# Side-chain changes in an antibody Fv modeled against a PemK/MazF family toxin

Target, a type II toxin-antitoxin system PemK/MazF family toxin from Bacilli: MSSNSQFIGELRTSRFKYFDVKTNKLAFKSRPVLIVGCEKEVGPCDFTVLPVSTISNPANIIPDFDIFISMQEFPTLNLSRDSYCRTSKVSTVHSKDVGTKKIATLKDIYPELYHEIQTKFNLFSNSLF

Starting antibody Fv: VH: QVQLQESGGDLVKPGGSLRLSCAASGFTDDKSSSNWVRQAPGKGLEWLSSIGWDGKNKNYADSVKGRFTISRDNAKNSLYLQMNSLRAEDTAVYYCARKDLTGGIFYGLAYWGQGTLVTVSS VL: QSALTQPPSASGSPGQSVTISCTGTSSDISRFSYVSWYQQHPGKAPKLMIYEVSKRPSGVPDRFSGSKSGNTASLTVSGLQAEDEADYFCSSRLRYFVPVFGGGTKLTVL

This is the structural model for those sequences.
């Protein structure tokens, strides 16, 4: 059994189920996420993730917590679009909903960026409560 | 104490080559990218090149692309700039500079060496 | 090429305040949260005075302050002292690994 902590620092897709009220059916959408934590070491679990997504309206950018990731500067992250790592938009996803194909091991290939992400998340978390 | 020290600046004829070094000390647990910045006499600052911690993510200003090569040796805490096909306009003080990741400074060069002078003249 | 425009000079008398501007192009609006300022005395290396628009590194006095409005960042030096006479450079992040510098402003203390 591989350890769930091996996923920490990886960029992967995660699918999200939602109910589409227009079609009255369950649907899926996928987005890149950075995995930053796991619930337990072995077996199916929840992962703690940060979304890596576009921000189409510039007014929605949160400068203290949104980290711009250019495809040109970070080509080996294999992103299809210029994106933001949104360190204040932390969520959980179940490991079953995380894609089996690794996009990149961001922690290893861009350790400076990973350190910035961790620092910005810690600043955000310290502002809670 | 965090310190950066450049060396290897010299007088070189046009078309010549020179290798600059930057020794770093006191950067425990700080895996920041490293930078070369130059300043021609009486002029402003010009960023030249950067290299990521892994030694593979290299970036160059257009003014030096193809002539200069940045490298690093993390075991020796050293940064290098190999300069080939030198021109008179490459005459400048050359600085190495770094961010301060441990101190949370990601969008500024917190640490600078004192510079090493390169003169390209006949 | 620098995308950041600074006035070539500024001046003030001791005790006064002086503001130095740094204007980016419209393409840099989302990136101006990454503005930094450097002080450089003759023959010395640059010193980081301000990062992320308005933050001061440890050891920089609070009479140095930074702000931004639209595409323009500003460095304000209040309580001007003789040792503040120096060149001041703004910088922004064009890309994550690629800073760009303004042309510099020579601050004279009268």
């Amino acid at each position: 059994m591989s350890s769930n902590s091996q996923f920490i620092g990886e960029l992967r897709t995660s699918r999200f189920k939602y109910f589409d009220v227009k079609t009255n059916k369950l649907a899926f959408k996928s987005r890149p996420v950075l995995i930053v934590g796991c619930e337990k070491e072995v077996g199916p679990c929840d992962f703690t993730v940060l979304p890596v997504s576009t921000i189409s309206n510039p007014a929605n950018i949160i400068p203290d917590f949104d980290i711009f990731i250019s495809m040109q500067e970070f080509p080996t992250l294999n992103l299809s679009r210029d994106s933001y790592c949104r360190t204040s938009k932390v969520s959980t996803v179940h490991s079953k909903d995380v894609g089996t194909k690794k996009i990149a091991t961001l922690k290893d290939i861009y350790p400076e960026l990973y350190h910035e992400i961790q620092t910005k998340f810690n600043l955000f978390s310290n502002s809670l409560f | 104490q965090v310190q950066l020290q450049e060396s290897g600046g010299d007088l070189v004829k046009p078309g010549g080559s020179l290798r600059l070094s930057c020794a770093a000390s006191g950067f425990t647990d700080d895996k920041s990218s490293s930078n070369w910045v130059r300043q021609a006499p009486g002029k402003g600052l010009e960023w030249l090149s950067s290299i990521g911690w892994d030694g593979k993510n290299k970036n160059y200003a257009d003014s030096v692309k193809g002539r200069f090569t940045i490298s690093r040796d993390n075991a020796k805490n050293s940064l290098y700039l190999q300069m080939n096909s030198l021109r008179a306009e490459d005459t400048a003080v050359y600085y190495c500079a770094r961010k301060d990741l441990t101190g949370g400074i990601f969008y500024g060069l917190a640490y600078w060496g004192q510079g090493t002078l390169v003169t390209v003249s006949s | 090429q620098s995308a950041l425009t600074q006035p070539p000079s500024a001046s003030g008398s001791p005790g006064q305040s002086v503001t130095i501007s740094c204007t980016g192009t419209s393409s840099d609006i989302s990136r101006f949260s990454y503005v930094s300022w450097y002080q450089q005395h003759p023959g010395k290396a640059p010193k980081l005075m301000i990062y992320e628009v308005s933050k001061r590194p440890s050891g920089v006095p609070d009479r140095f302050s930074g702000s931004k409005s639209g595409n323009t960042a500003s460095l304000t030096v209040s309580g001007l002292q003789a040792e503040d006479e120096a060149d001041y450079f703004c910088s922004s992040r064009l890309r994550y690994f690629v800073p760009v510098f303004g042309g510099g402003t020579k601050l004279t203390v009268l």

The site comprised an acidic helical stretch (D108–L123), a strand (D66–F68) and nearby loop residues, including E73 and F74. Antibody residues are labeled heavy or light and numbered sequentially along each chain; unlabeled residues belong to the target. All structures were computed, so every effect on binding is a prediction, not a measurement. Each round was compared with the reference, the best design up to that point.

## 1. Heavy Y107R + light R95H

Heavy Y107, in CDR-H3, lay against E116 and hydrogen-bonded to it, while light R95, in CDR-L3, rested on E73. Predicted binding was much weaker with the pair replaced. The variant could not be placed reliably on the target, and neither change could be blamed individually.

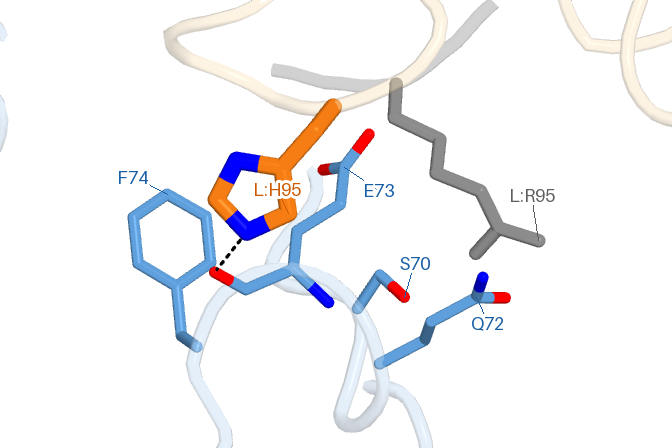
Light R95H near S70, Q72, E73 and F74, with the old side chain gray, the new one orange and target residues blue. Only one of the repeated predictions is pictured each time, with dashes for its possible hydrogen bonds; only those that persist from model to model count as bonds in the text.

## 2. Heavy S32N + heavy L101P

Heavy S32, in CDR-H1, only grazed E112, whereas heavy L101, in CDR-H3, sat against E112 and H115. Modeled binding became far weaker, with no dependable pose. Proline may have distorted the loop, although its effect was not separated from the asparagine's.

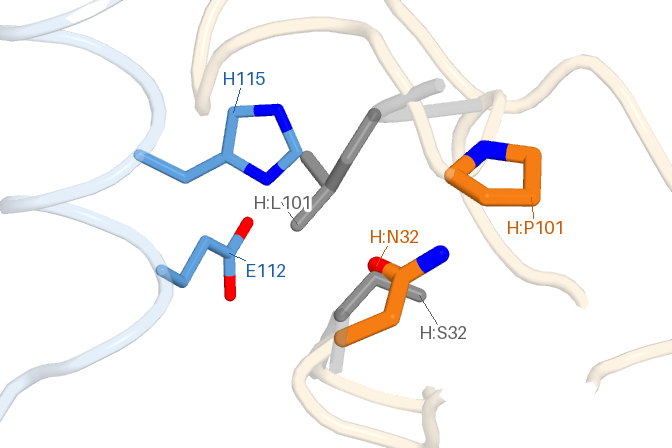
Heavy L101P and heavy S32N near E112 and H115, superposed on the reference pose.

## 3. Light R31L

Light R31, in CDR-L1, had no persistent contact with the target. Predicted binding was essentially unchanged. The leucine made no lasting contact either, suggesting that this position lay outside the working interface.

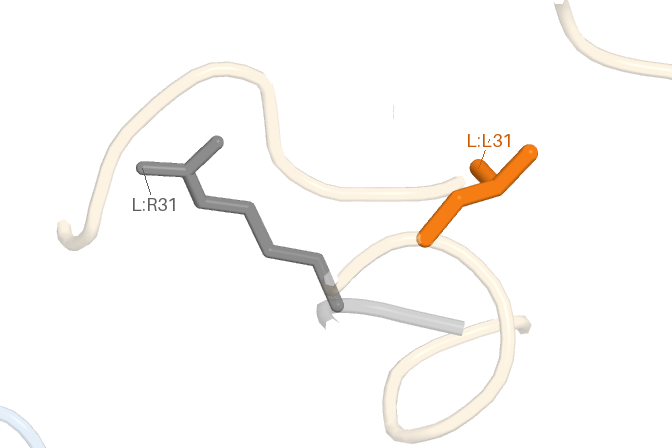
Light R31L, with the reference superposed on the new pose and no target residue close enough to draw.

## 4. Heavy S33T

Heavy S33, in CDR-H1, formed both backbone and side-chain hydrogen bonds to E112. The change left predicted binding about level. Threonine, which also carries a hydroxyl, preserved these bonds, and its extra methyl group added no evident benefit.

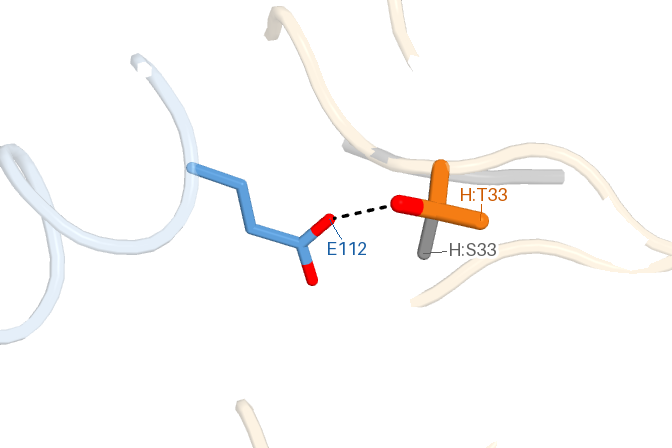
Heavy S33T beside E112.

## 5. Heavy L101K

This change put a positive charge in place of the leucine lying against E112 and H115. Much weaker binding was predicted, and no trustworthy pose emerged. Despite the neighboring glutamate, the position probably suited a compact nonpolar group better than a flexible, charged one that is costly to bury.

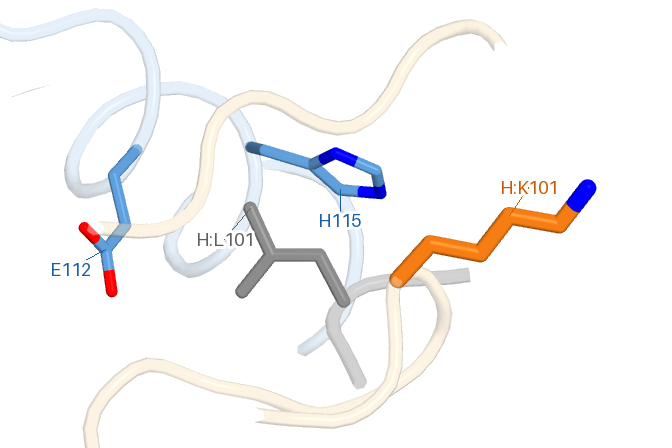
Heavy L101K near E112 and H115, superposed on the reference pose.

## 6. Heavy S33M

Methionine removed the hydroxyl that heavy S33 offered to E112. Computed binding stayed about the same. The backbone hydrogen bond survived, while the side-chain bond was lost and heavy L101 no longer reached H115. The hydroxyl therefore appeared dispensable.

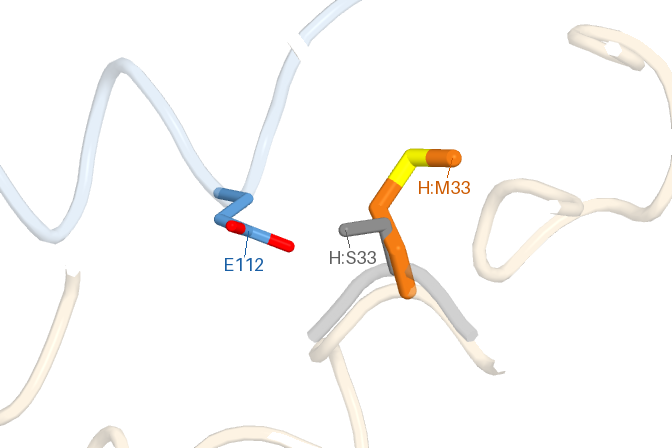
Heavy S33M beside E112.

## 7. Heavy D54W

Heavy D54, in CDR-H2, made only glancing contact with I109. With tryptophan there, predicted binding was weaker. The pose was uncertain, so no new contacts could be assigned; the large ring may have crowded this edge of the site.

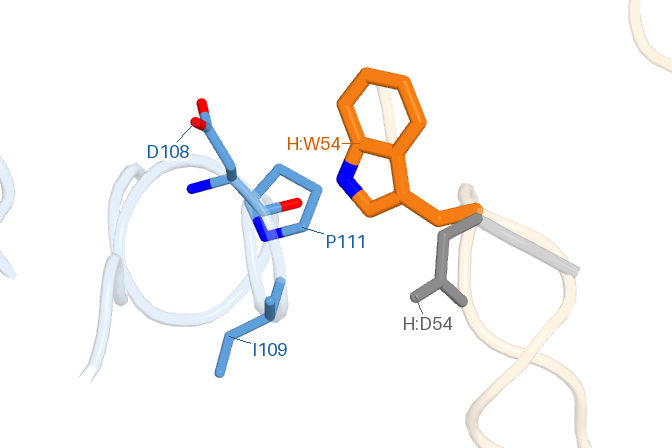
Heavy D54W near D108, I109 and P111, superposed on the reference pose.

## 8. Light Y34R

Light Y34, in CDR-L1, just brushed D66. Arginine made predicted binding far weaker and left the complex without a reliable arrangement. So slight an original contact did not explain the loss, though the ring may have supported neighboring antibody loops.

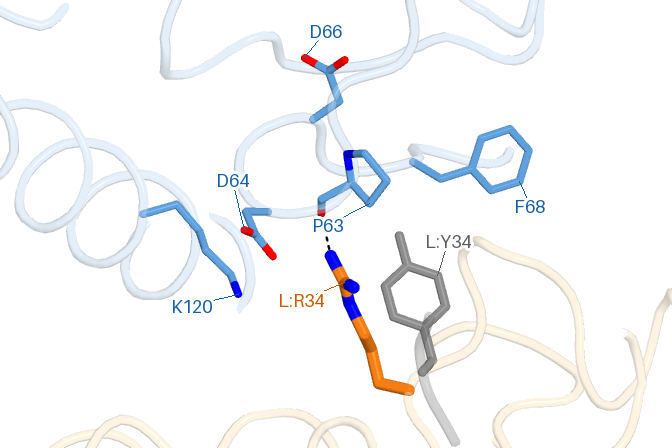
Light Y34R near P63, D64, D66, F68 and K120.

## 9. Heavy S33K + light R95Y

These changes replaced the serine bonded to E112 and the arginine resting on E73. The variant was predicted to bind much more weakly, and its placement was unresolved. Either the new charge or the rigid ring could have been responsible.

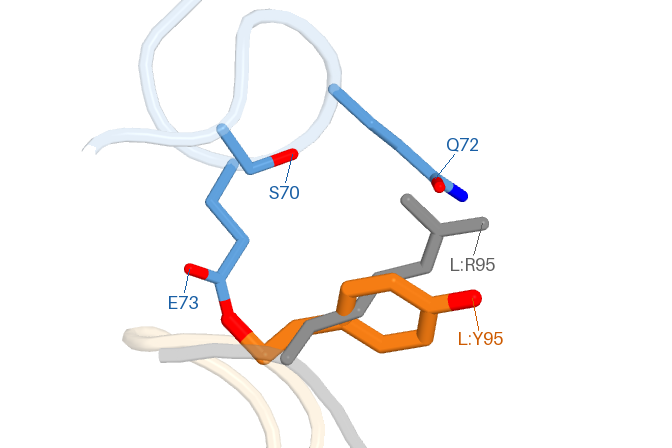
Light R95Y near S70, Q72 and E73.

## 10. Light R31E + light Y96R

Light R31 lacked a regular partner, but light Y96, in CDR-L3, lay against F74, E112 and L113, hydrogen-bonded to E116 and bound E73 through a backbone hydrogen bond. Predicted binding was weaker, and no pose was convincing. Loss of the well-embedded ring seemed the likelier cause, although the charge reversal at light position 31 was not tested alone.

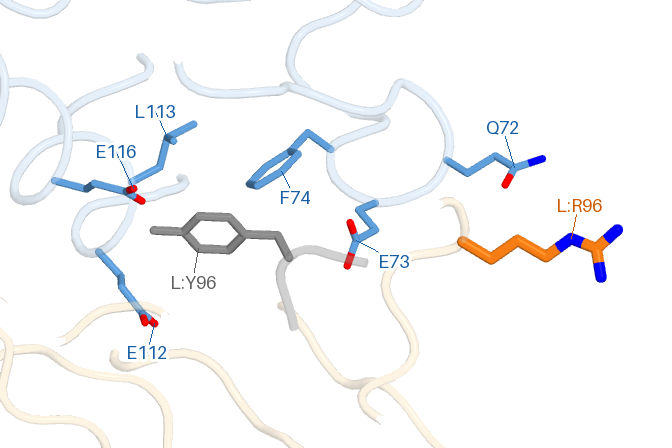
Light Y96R near Q72, E73, F74, E112, L113 and E116, superposed on the reference pose.

## 11. Heavy S33R + light F97L

Heavy S33 bonded to E112, while light F97, in CDR-L3, nestled against F74 and Y110 and made a backbone hydrogen bond to E73. Together the changes gave weaker modeled binding and an ill-defined pose. Leucine may have covered the aromatic patch less well, or arginine may have fitted poorly beside E112.

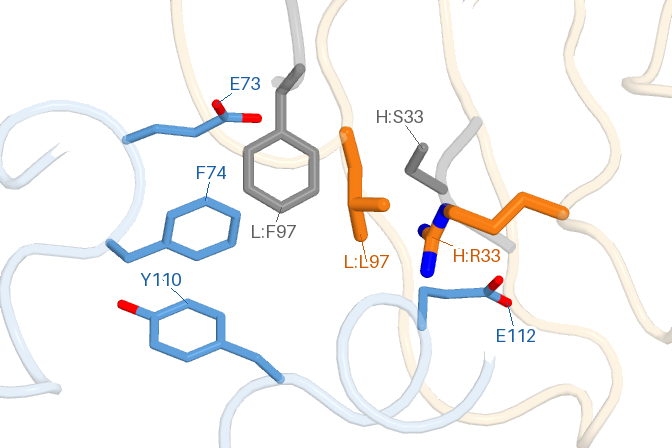
Light F97L and heavy S33R near E73, F74, Y110 and E112.

## 12. Heavy S33N + heavy L101K

Both original residues met E112, and heavy L101 also touched H115. Predicted binding was again far weaker, with no settled pose. The lysine alone had produced a comparable loss in round 5, so little could be inferred about the asparagine.

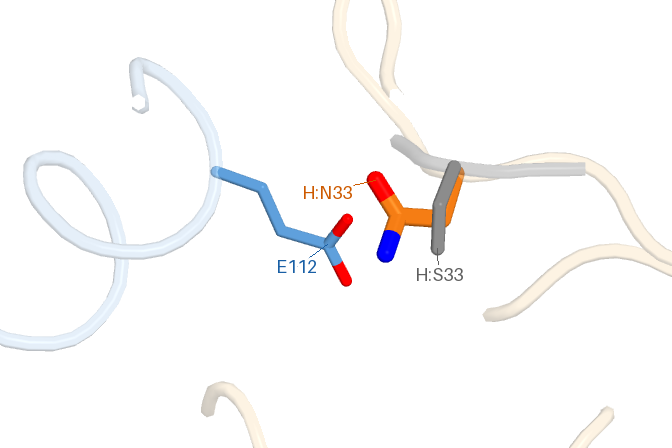
Heavy S33N beside E112, superposed on the reference pose.

## 13. Heavy Y107N + light Y96R

Both tyrosines hydrogen-bonded to E116, and light Y96 also contacted E73, F74, E112 and L113. Weaker binding was predicted, and the variant's position remained doubtful. The shared light Y96R change pointed to the same suspect as in round 10, without isolating it.

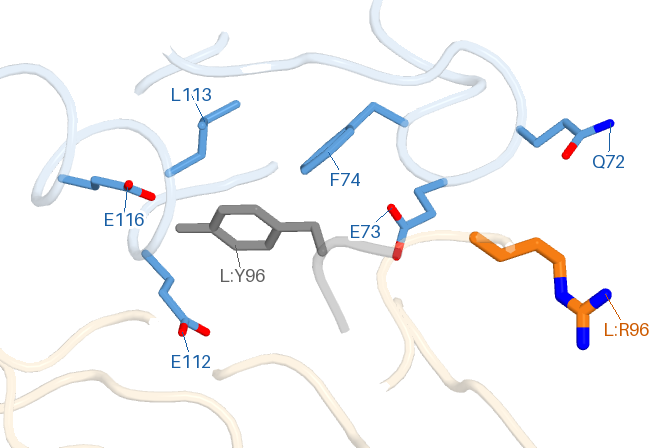
Light Y96R among Q72, E73, F74, E112, L113 and E116, superposed on the reference pose.

## 14. Heavy K31I

Heavy K31, in CDR-H1, had only marginal contact with E112. Predicted binding was stronger, and this variant became the reference. The isoleucine settled against P111 and H115, whose rings probably suited a branched hydrocarbon better than a charged chain. Elsewhere, light F97 gained packing against E73, and light Y96 lost contact with L113.

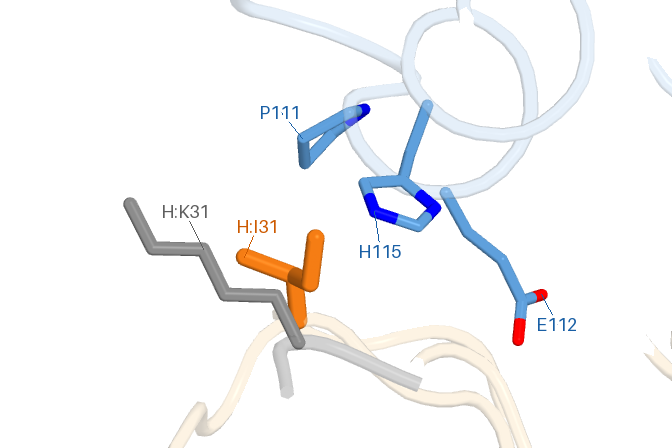
Heavy K31I near P111, E112 and H115.

## 15. Heavy Y107Q + light R95L

In the reference, which now carried heavy K31I, heavy Y107 still lay against and hydrogen-bonded to E116, while light R95 rested on F68. The pair made predicted binding stronger and was retained. Light L95 covered both F68 and E73, whereas heavy Q107 had no consistent target contact. Light R93 formed a new salt bridge with E116, and light Y96 reached I67 and regained L113. Leucine may have improved nonpolar packing while the smaller glutamine left E116 accessible to light R93, but their contributions were not separated.

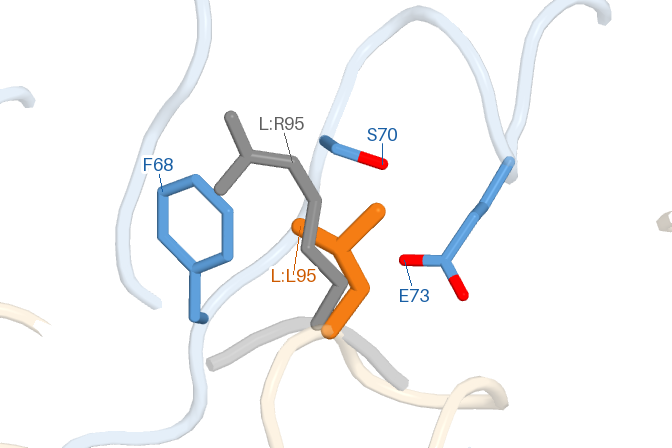
Light R95L near F68, S70 and E73.

## Final design and preferences of the site

The best design combined heavy K31I + heavy Y107Q + light R95L. It was predicted to bind much more strongly than the starting antibody, although its modeled interface was only moderately certain.

Final sequence: VH: QVQLQESGGDLVKPGGSLRLSCAASGFTDDISSSNWVRQAPGKGLEWLSSIGWDGKNKNYADSVKGRFTISRDNAKNSLYLQMNSLRAEDTAVYYCARKDLTGGIFQGLAYWGQGTLVTVSS VL: QSALTQPPSASGSPGQSVTISCTGTSSDISRFSYVSWYQQHPGKAPKLMIYEVSKRPSGVPDRFSGSKSGNTASLTVSGLQAEDEADYFCSSRLLYFVPVFGGGTKLTVL

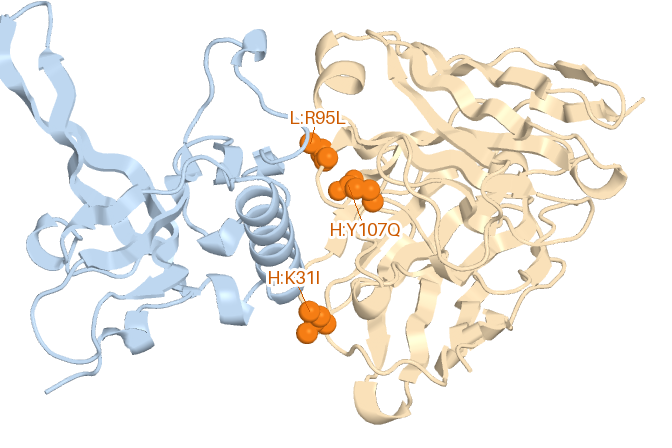
The final complex, with the target pale blue, the antibody pale orange and side chains differing from the start as orange spheres.

The predictions favored nonpolar side chains over the target's rings: heavy I31 on P111 and H115 and, as part of a paired change, light L95 on F68. They also supported keeping leucine at heavy 101 and, less directly, aromatics at light 96 and 97 around F74. Heavy W53 on P111, heavy F106 on H115, E116 and T119, and heavy N57 at E73 and Y110 contributed contacts but were never varied.

The final model paired charges at specific points: heavy K99 with E112, light R93 with E116, and light E52 with K120. Heavy position 33 kept its backbone bond to E112 as serine, threonine or methionine, and heavy 107 did not require tyrosine when light L95 was present.

The predictions argued against lysine at heavy 101, arginine at light 34, tryptophan at heavy 54 and, with less certainty, proline at heavy 101 and arginine at light 96. Although the site was acidic, every variant that introduced a lysine or arginine was predicted to bind more weakly.